# A nanobody against an importin N-terminal domain-containing protein

A phenylalanine lay at the heart of the modelled binding site, on a mostly helical surface of an importin N-terminal domain-containing protein from Rotaria. The binder facing it was a nanobody (VHH) of 120 residues. Nothing was assayed, and all structures and effects on binding are a model's predictions.

Target sequence: MATDGLINILERTVTGSQADLENARNFLAKAGEQNLSELLKQLSDILITATNNPTARAQAALQLKNALYSREDTVKQLYQERWLNISENIRNHIKTNVKFI

Starting binder sequence: QVQLQESGGGLVQPGGSLRLSCTASESISSFLAIGWYRQISGKERELVARIWVVVSGEDYSDSVKGRFTITRDNTKNTVYLQMNSLKRGDTAVYYCNAQIIRRGSFRDIWGQGTQVTVSS

This is the structural model for those sequences.
Amino acid sequence: MATDGLINILERTVTGSQADLENARNFLAKAGEQNLSELLKQLSDILITATNNPTARAQAALQLKNALYSREDTVKQLYQERWLNISENIRNHIKTNVKFI
Amino acid sequence: QVQLQESGGGLVQPGGSLRLSCTASESISSFLAIGWYRQISGKERELVARIWVVVSGEDYSDSVKGRFTITRDNTKNTVYLQMNSLKRGDTAVYYCNAQIIRRGSFRDIWGQGTQVTVSS
């Protein structure tokens, strides 16, 4: 289950001061460096949970898309490799949740 | 209002060990991150070690990797810094820090600091 902390961070990516926006973006980037599989799992849980506010769900979808897909060819291979390094169990969990996008 | 109380500082000889404690007035599970910074005299405050609560990760500065270990005990709302193989360069005031969101804004909450002195 996603933490309230991540939901609050996602809300700060669209509401708050410019400093809060930068702090939220930096926190998300650092969280992905520390534990990508847990971050992606929680984002997918936020997205699928209908009781979360629409802003948090929309930002979860955007962060998932940005973490999984790139239009730049030089980055696509890196993203595929880091996705395959996530355990199959967690990958299946994320895939199941994202089907509802 | 979140408060942080440090303890465990003191005087120790080079090669010795200390354990710092930081007890929070609220559940650590509600924080974004919690950890330790230090201020060496004449320098700016620097990260020592940090627990990422949101995604379960840990950061260490390069100068303490392999010597310091951060852990937490959620039942006591406490984070610990085990400091081994202490050097004179580790002499500093050590501050507990929590990163939180309150009333829609990012906040850094600081403890009062605890002095660690490594001297023969």
């Amino acid at each position: 289950m996603a933490t309230d902390g991540l939901i609050n961070i996602l809300e700060r990516t669209v509401t708050g001061s410019q400093a809060d926006l930068e702090n939220a973006r930096n926190f998300l980037a650092k969280a992905g460096e520390q534990n990508l599989s847990e971050l992606l799992k929680q984002l997918s849980d936020i997205l699928i949970t209908a009781t979360n506010n629409p802003t948090a769900r929309a930002q979860a979808a955007l962060q998932l898309k940005n973490a999984l897909y790139s239009r730049e060819d030089t980055v696509k291979q890196l993203y595929q490799e880091r996705w395959l390094n996530i355990s199959e169990n967690i990958r299946n969990h994320i895939k199941t949740n994202v089907k509802f996008i | 209002q979140v408060q942080l109380q440090e303890s465990g500082g003191g005087l120790v000889q080079p090669g010795g060990s200390l354990r710092l404690s930081c007890t929070a007035s609220e559940s650590i599970s509600s924080f974004l991150a919690i950890g330790w910074y230090r201020q060496i005299s004449g320098k700016e405050r620097e990260l020592v070690a940090r627990i990422w609560v949101v995604v379960s990760g840990e950061d260490y500065s390069d100068s303490v990797k392999g010597r310091f270990t951060i852990t937490r005990d959620n039942t006591k709302n406490t984070v610990y810094l085990q400091m081994n193989s202490l050097k004179r360069g580790d002499t500093a005031v050590y501050y507990c820090n929590a990163q939180i969101i309150r009333r829609g804004s990012f906040r850094d909450i600081w403890g009062q600091g605890t002095q660690v002195t490594v001297s023969s």

Numbering runs sequentially along each chain and follows no antibody scheme.

That phenylalanine, target Phe27, met binder Leu32 from CDR1 and Trp52 and Val54 from CDR2. On one side, binder Val55 lay against target Ala31, Asn35 and Leu39, and binder Asp59 hydrogen-bonded to target Gln34. On the other, CDR3 placed Ile101 against target Asn8 and Ile9, and Gly104, Ser105 and Phe106 around target Arg12 and Asp20. Each mutant was built on the best design so far, called the current lead, and compared with it.

## The CDR2 rim and the central patch

The edit of Glu58 to Thr was predicted to improve affinity for the target. This CDR2 position only grazed target Gln34 with either side chain, and neighbouring binder Asp59 lost its hydrogen bond to that glutamine. The edit removed a negative charge and shortened the side chain, but the contacts did not explain the gain. Thr58 was carried forward.

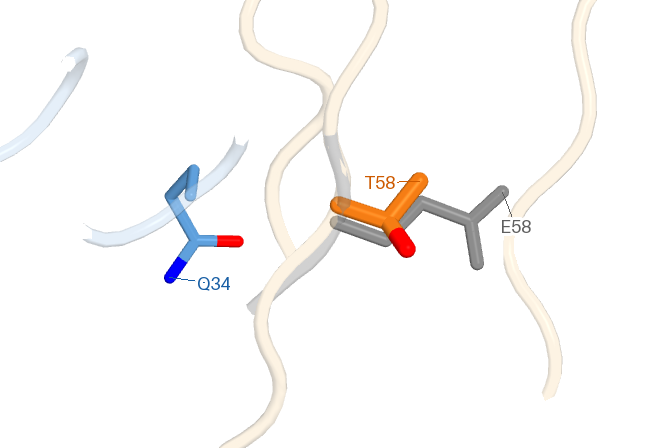
Glu58 to Thr beside target Gln34, with the old side chain in gray, the new one in orange and target residues in blue. In every panel, a dashed line is a polar contact in that particular model; the discussion ignores those that don't recur across predictions.

After Leu32 to Ser and Val54 to Phe, the binder was expected to bind far more loosely. Both original side chains had rested on target Gly5 and Phe27, with Leu32 also reaching target Ile9 and Val54 reaching target Leu6. The mutant could not be placed reliably on the target. Serine removed nonpolar surface while phenylalanine added bulk close to a helix, and either could have spoiled the fit. Neither was kept.

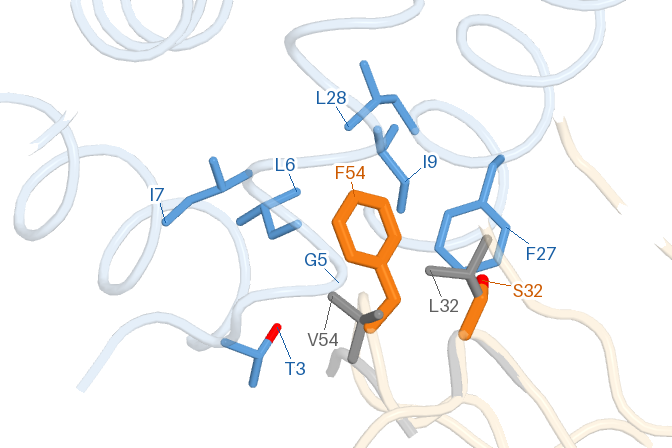
Leu32 to Ser and Val54 to Phe, overlaid on the earlier pose near target Gly5, Leu6, Ile9 and Phe27.

## CDR3 and the nonpolar contacts of CDR1 and CDR2

Given Phe106 to Thr, the binder was predicted to bind the target far worse. The CDR3 ring had lain against target Arg12, Asp20, Asn23 and Ala24, with a backbone hydrogen bond to Asp20. No dependable pose emerged with threonine, which was probably too small and polar to cover that surface. Phe106 stayed.

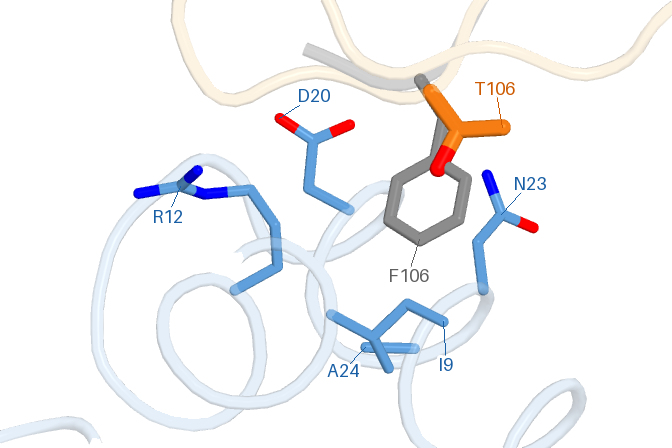
Phe106 to Thr, overlaid on the earlier pose among target Arg12, Asp20, Asn23 and Ala24.

Val55 to His amounted to a large downgrade in modelled binding and was dropped. In the current lead, this CDR2 valine nestled among target Ala31, Asn35, Glu38 and Leu39 and made a backbone hydrogen bond to Asn35. With histidine, the binder's placement became uncertain. A larger, polar ring presumably suited the space beside the target's alanine and leucine less well than a compact hydrocarbon.

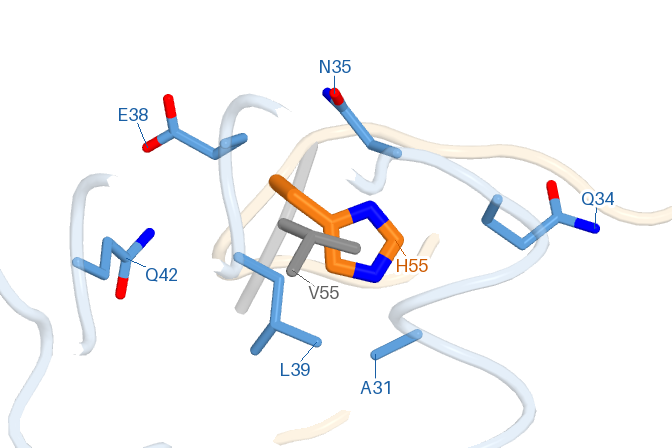
Val55 to His, overlaid on the earlier pose near target Ala31, Asn35, Glu38 and Leu39.

The mutant with Leu32 to Thr and Ser105 to Thr was expected to bind far more weakly than the current lead. Leu32 had spanned target Gly5, Ile9 and Phe27, whereas Ser105 in CDR3 by then only brushed target Asp20. No trustworthy complex was obtained. Shorter reach at position 32 was a plausible cause, but the added methyl at 105 could not be excluded. Both edits were discarded.

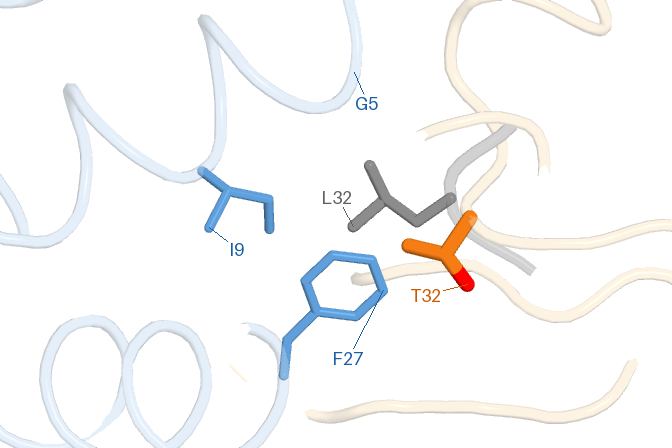
Leu32 to Thr beside target Gly5, Ile9 and Phe27.

Computed binding after Phe106 to Ser was far worse than that of the current lead. Serine removed the ring that had lain between target Arg12 and Ala24, and the binder again had no settled pose. Together with the threonine result, this suggested that a small hydroxyl side chain could not replace the lost packing. The edit was rejected.

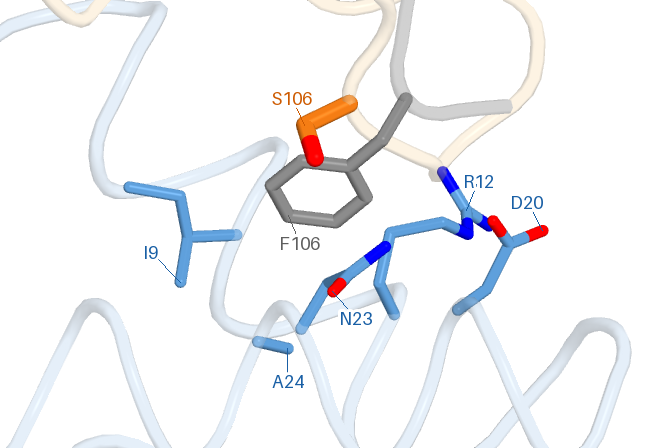
Phe106 to Ser, overlaid on the earlier pose among target Arg12, Asp20, Asn23 and Ala24.

Gly104 to Trp with Ser105 to Arg was predicted to weaken affinity greatly. Gly104 had made a backbone hydrogen bond to target Arg12, and Ser105 had sat lightly by target Asp20. Although arginine could in principle pair with that aspartate, the mutant yielded no reliable arrangement. The large side chains may have crowded the site, or CDR3 may have needed glycine's backbone freedom. The current lead stood.

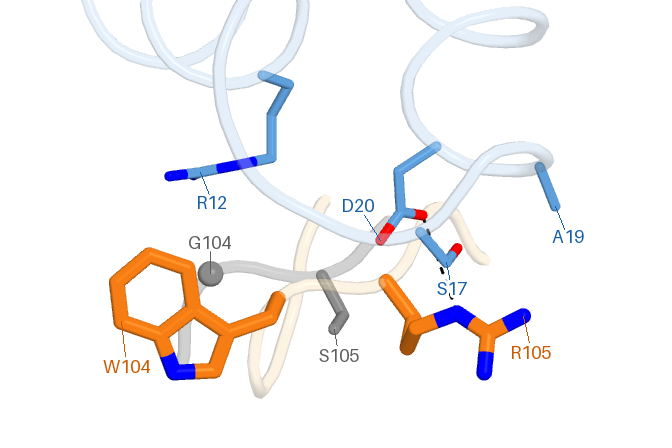
Gly104 to Trp and Ser105 to Arg near target Arg12, Ser17, Ala19 and Asp20.

After Val55 to Glu and Ile101 to Asn, the binder was modelled as binding much more loosely. Val55 had packed beside target Leu39 and Glu38, and Ile101 against target Asn8 and Ile9. With both made polar, no clear pose remained. Glutamate might also have been repelled by target Glu38, though the effects of the edits could not be separated. Neither was retained.

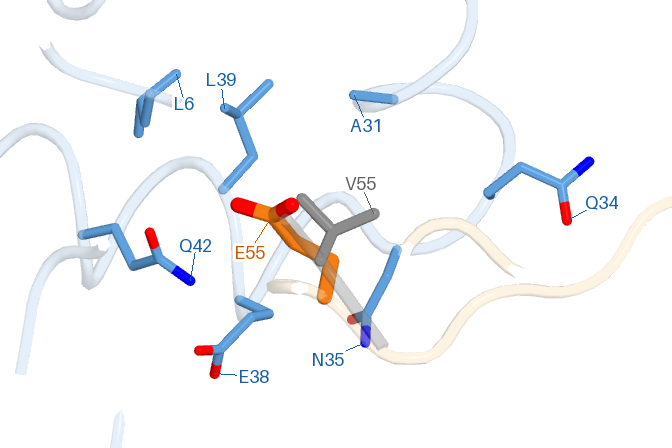
Val55 to Glu, overlaid on the earlier pose near target Ala31, Asn35, Glu38 and Leu39.

With Leu32 to Gln, the binder was predicted to bind the target worse. Glutamine still reached target Ile9 and Phe27 but gave up the contact with target Gly5. Its methylenes probably preserved some packing, while its amide was a poorer match for this nonpolar patch than leucine's branched tip. Leu32 stayed.

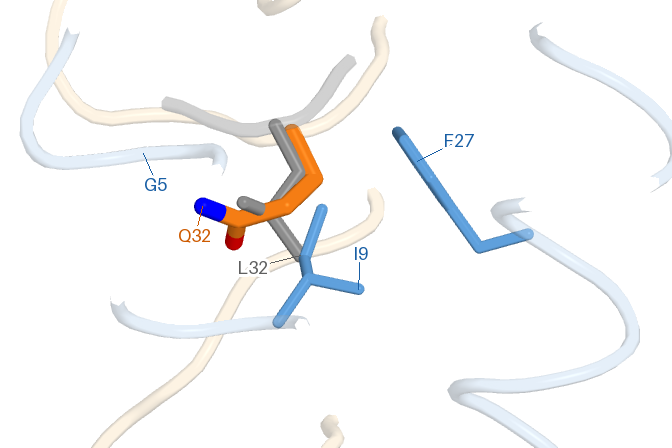
Leu32 to Gln beside target Gly5, Ile9 and Phe27.

## Around target Gln34 and Phe27

Ser56 to Asn with Gly57 to Ala counted as an upgrade to predicted binding. In CDR2, Asn56 skimmed target Asn35 much as serine had. Ala57 packed against target Gln34, which glycine had scarcely reached, and binder Trp52 gained a contact with target Ala31. The new methyl may have filled a small gap or steadied the loop, but neither edit was tried alone. Both entered the current lead.

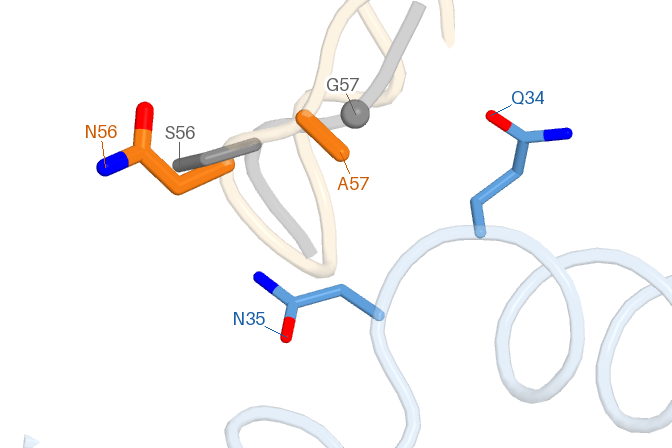
Ser56 to Asn and Gly57 to Ala beside target Gln34 and Asn35.

The mutant carrying Asp59 to Glu and Phe106 to Leu was expected to bind about as tightly as the current lead. Glu59 leaned on target Gln34 as aspartate had. Phe106 had been touching target Arg12, Asn23 and Ala24, whereas leucine met target Phe27 instead. A sizeable nonpolar side chain thus seemed able to find alternative packing, although compensation by Glu59 remained possible. The pair was not adopted.

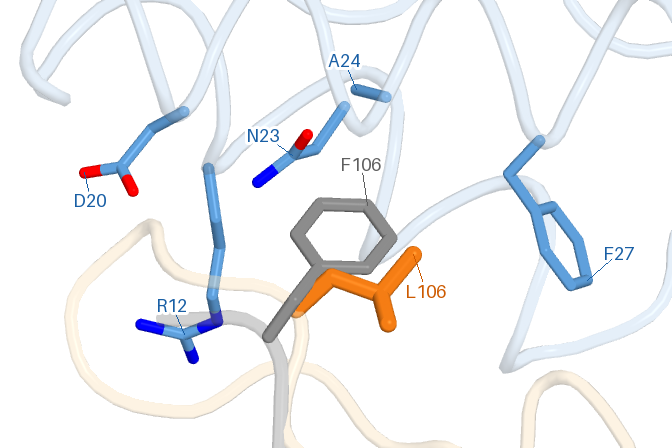
Phe106 to Leu with target Arg12, Asp20, Asn23, Ala24 and Phe27.

Modelled binding after Val54 to Glu was far worse than that of the current lead. Valine had fitted against target Gly5, Leu6 and Phe27, with a backbone hydrogen bond to target Gln42. The glutamate mutant could not be positioned with confidence, probably because burying a carboxylate on this nonpolar surface was too costly. Val54 was retained.

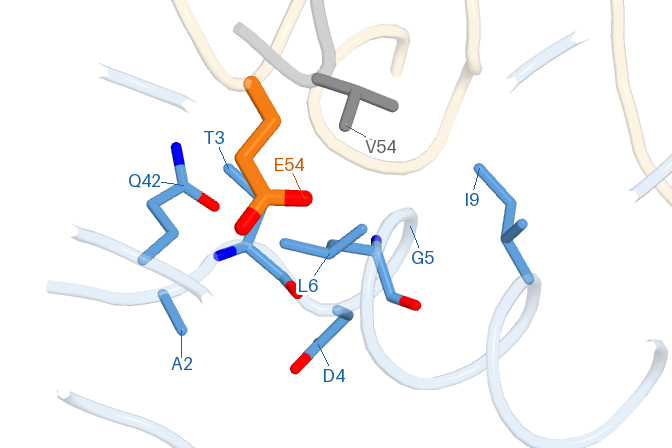
Val54 to Glu, overlaid on the earlier pose near target Asp4, Gly5, Leu6 and Gln42.

Leu32 to Ser, this time alone, weakened predicted affinity and was set aside. Serine kept contact with target Phe27 but fell short of target Gly5 and Ile9, and a new contact between binder Phe106 and target Phe27 evidently did not compensate. The loss was milder than when Val54 to Phe had accompanied it. That hinted at an added cost from Phe54, though the current lead had also changed in between.

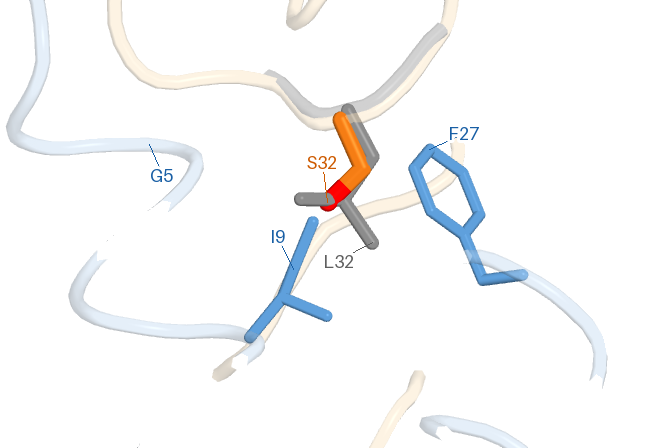
Leu32 to Ser beside target Gly5, Ile9 and Phe27.

## Along CDR2

After Val54 to Leu and Asp59 to Pro, the binder was expected to bind more loosely. Leu54 preserved the packing on target Gly5, Leu6 and Phe27 and the backbone hydrogen bond to target Gln42, while Pro59 still met target Gln34. Binder Gln99 and Phe106 even gained contact with target Phe27, so the contacts did not account for the loss. Leucine's extra bulk or proline's backbone constraint might have introduced strain. Neither went forward.

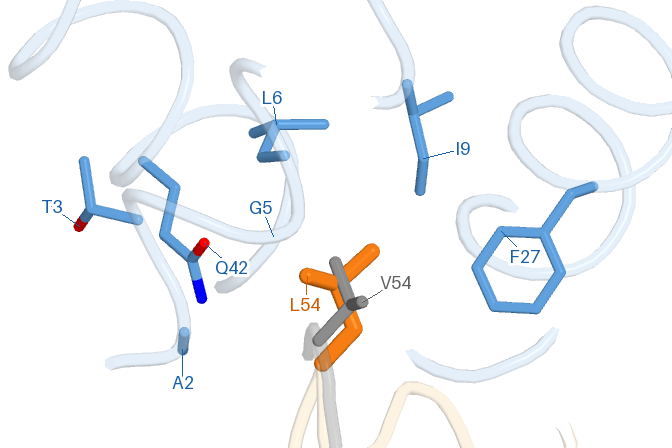
Val54 to Leu among target Gly5, Leu6, Phe27 and Gln42.

Given Val55 to Phe and Asn56 to Tyr, the binder was predicted to bind much worse. Phe55 kept the backbone hydrogen bond to target Asn35 and newly reached target Leu6 and Phe27, but no longer packed against Asn35. Tyr56 settled on target Glu38. Meanwhile, binder Trp52 lost target Ala31, and binder Arg50 came close to the like charge of target Lys30. The rings may have gained their contacts by disturbing the surrounding fit. Both were dropped.

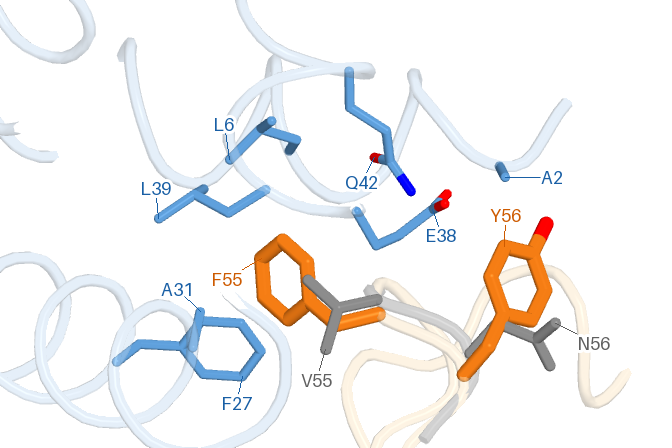
Val55 to Phe and Asn56 to Tyr near target Leu6, Phe27, Ala31, Glu38 and Leu39.

Asp59 to Gly with Arg107 to Gln was an upgrade to computed binding. Glycine left only a faint contact with target Gln34, where aspartate had packed, and position 107 in CDR3 had no consistent target contact before or after. The contacts therefore offered no explanation. Altered loop conformation or charge distribution was conceivable, but neither edit could be credited alone. Both were carried forward.

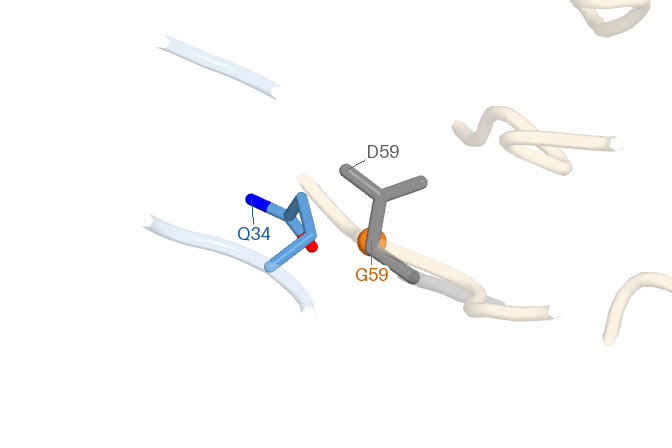
Asp59 to Gly beside target Gln34.

The Val55 to Ser mutant was expected to bind far more weakly than the current lead. Valine had still been seated among target Ala31, Asn35, Glu38 and Leu39, and serine gave no credible pose. Serine could in principle make the same backbone hydrogen bond and was too small to crowd the site, so lost nonpolar packing was the likelier cause. Val55 stayed.

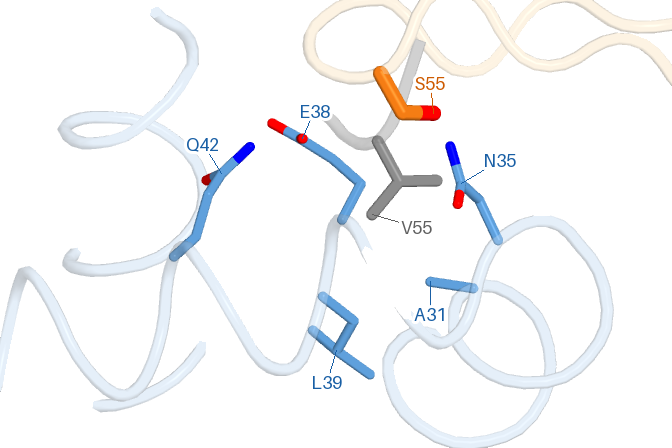
Val55 to Ser, overlaid on the earlier pose near target Ala31, Asn35, Glu38 and Leu39.

## The whole interface

The best design combined Ser56 to Asn, Gly57 to Ala, Glu58 to Thr, Asp59 to Gly and Arg107 to Gln. It was predicted to bind far better than the starting binder, with moderate confidence in the modelled interface.

Final binder sequence: QVQLQESGGGLVQPGGSLRLSCTASESISSFLAIGWYRQISGKERELVARIWVVVNATGYSDSVKGRFTITRDNTKNTVYLQMNSLKRGDTAVYYCNAQIIRRGSFQDIWGQGTQVTVSS

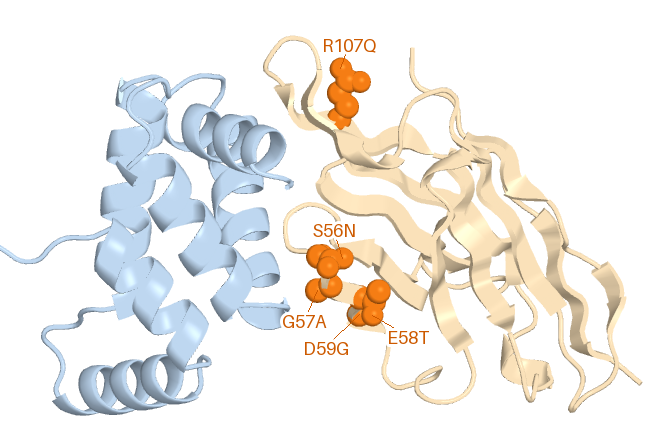
The final complex, with the target in pale blue, the binder in pale orange and side chains that differ from the start as orange spheres.

The predictions favored a closely fitted nonpolar core around target Phe27. Binder Leu32 covered target Gly5, Ile9 and Phe27, and every mutant with a polar residue there fared worse. Compact valines suited binder positions 54 and 55, combining packing with backbone hydrogen bonds to target Gln42 and Asn35, respectively. Binder Trp52 lay across target Phe27, Lys30, Ala31 and Gln34, but was never varied.

In CDR3, the predictions favored a substantial hydrophobic side chain at 106: phenylalanine, or possibly leucine, but not serine or threonine. Binder Ile101, Gly104 and Ser105 seemed worth preserving, although they were changed only in paired edits.

The predicted gains came from small or uncharged residues at the binder's rim, at positions 56 to 59, with Gln107 accompanying one of those edits. The choices to avoid, on the same evidence, were polar or charged side chains at binder positions 32, 54 and 55 and, less certainly, extra bulk at 54, 55 and 104.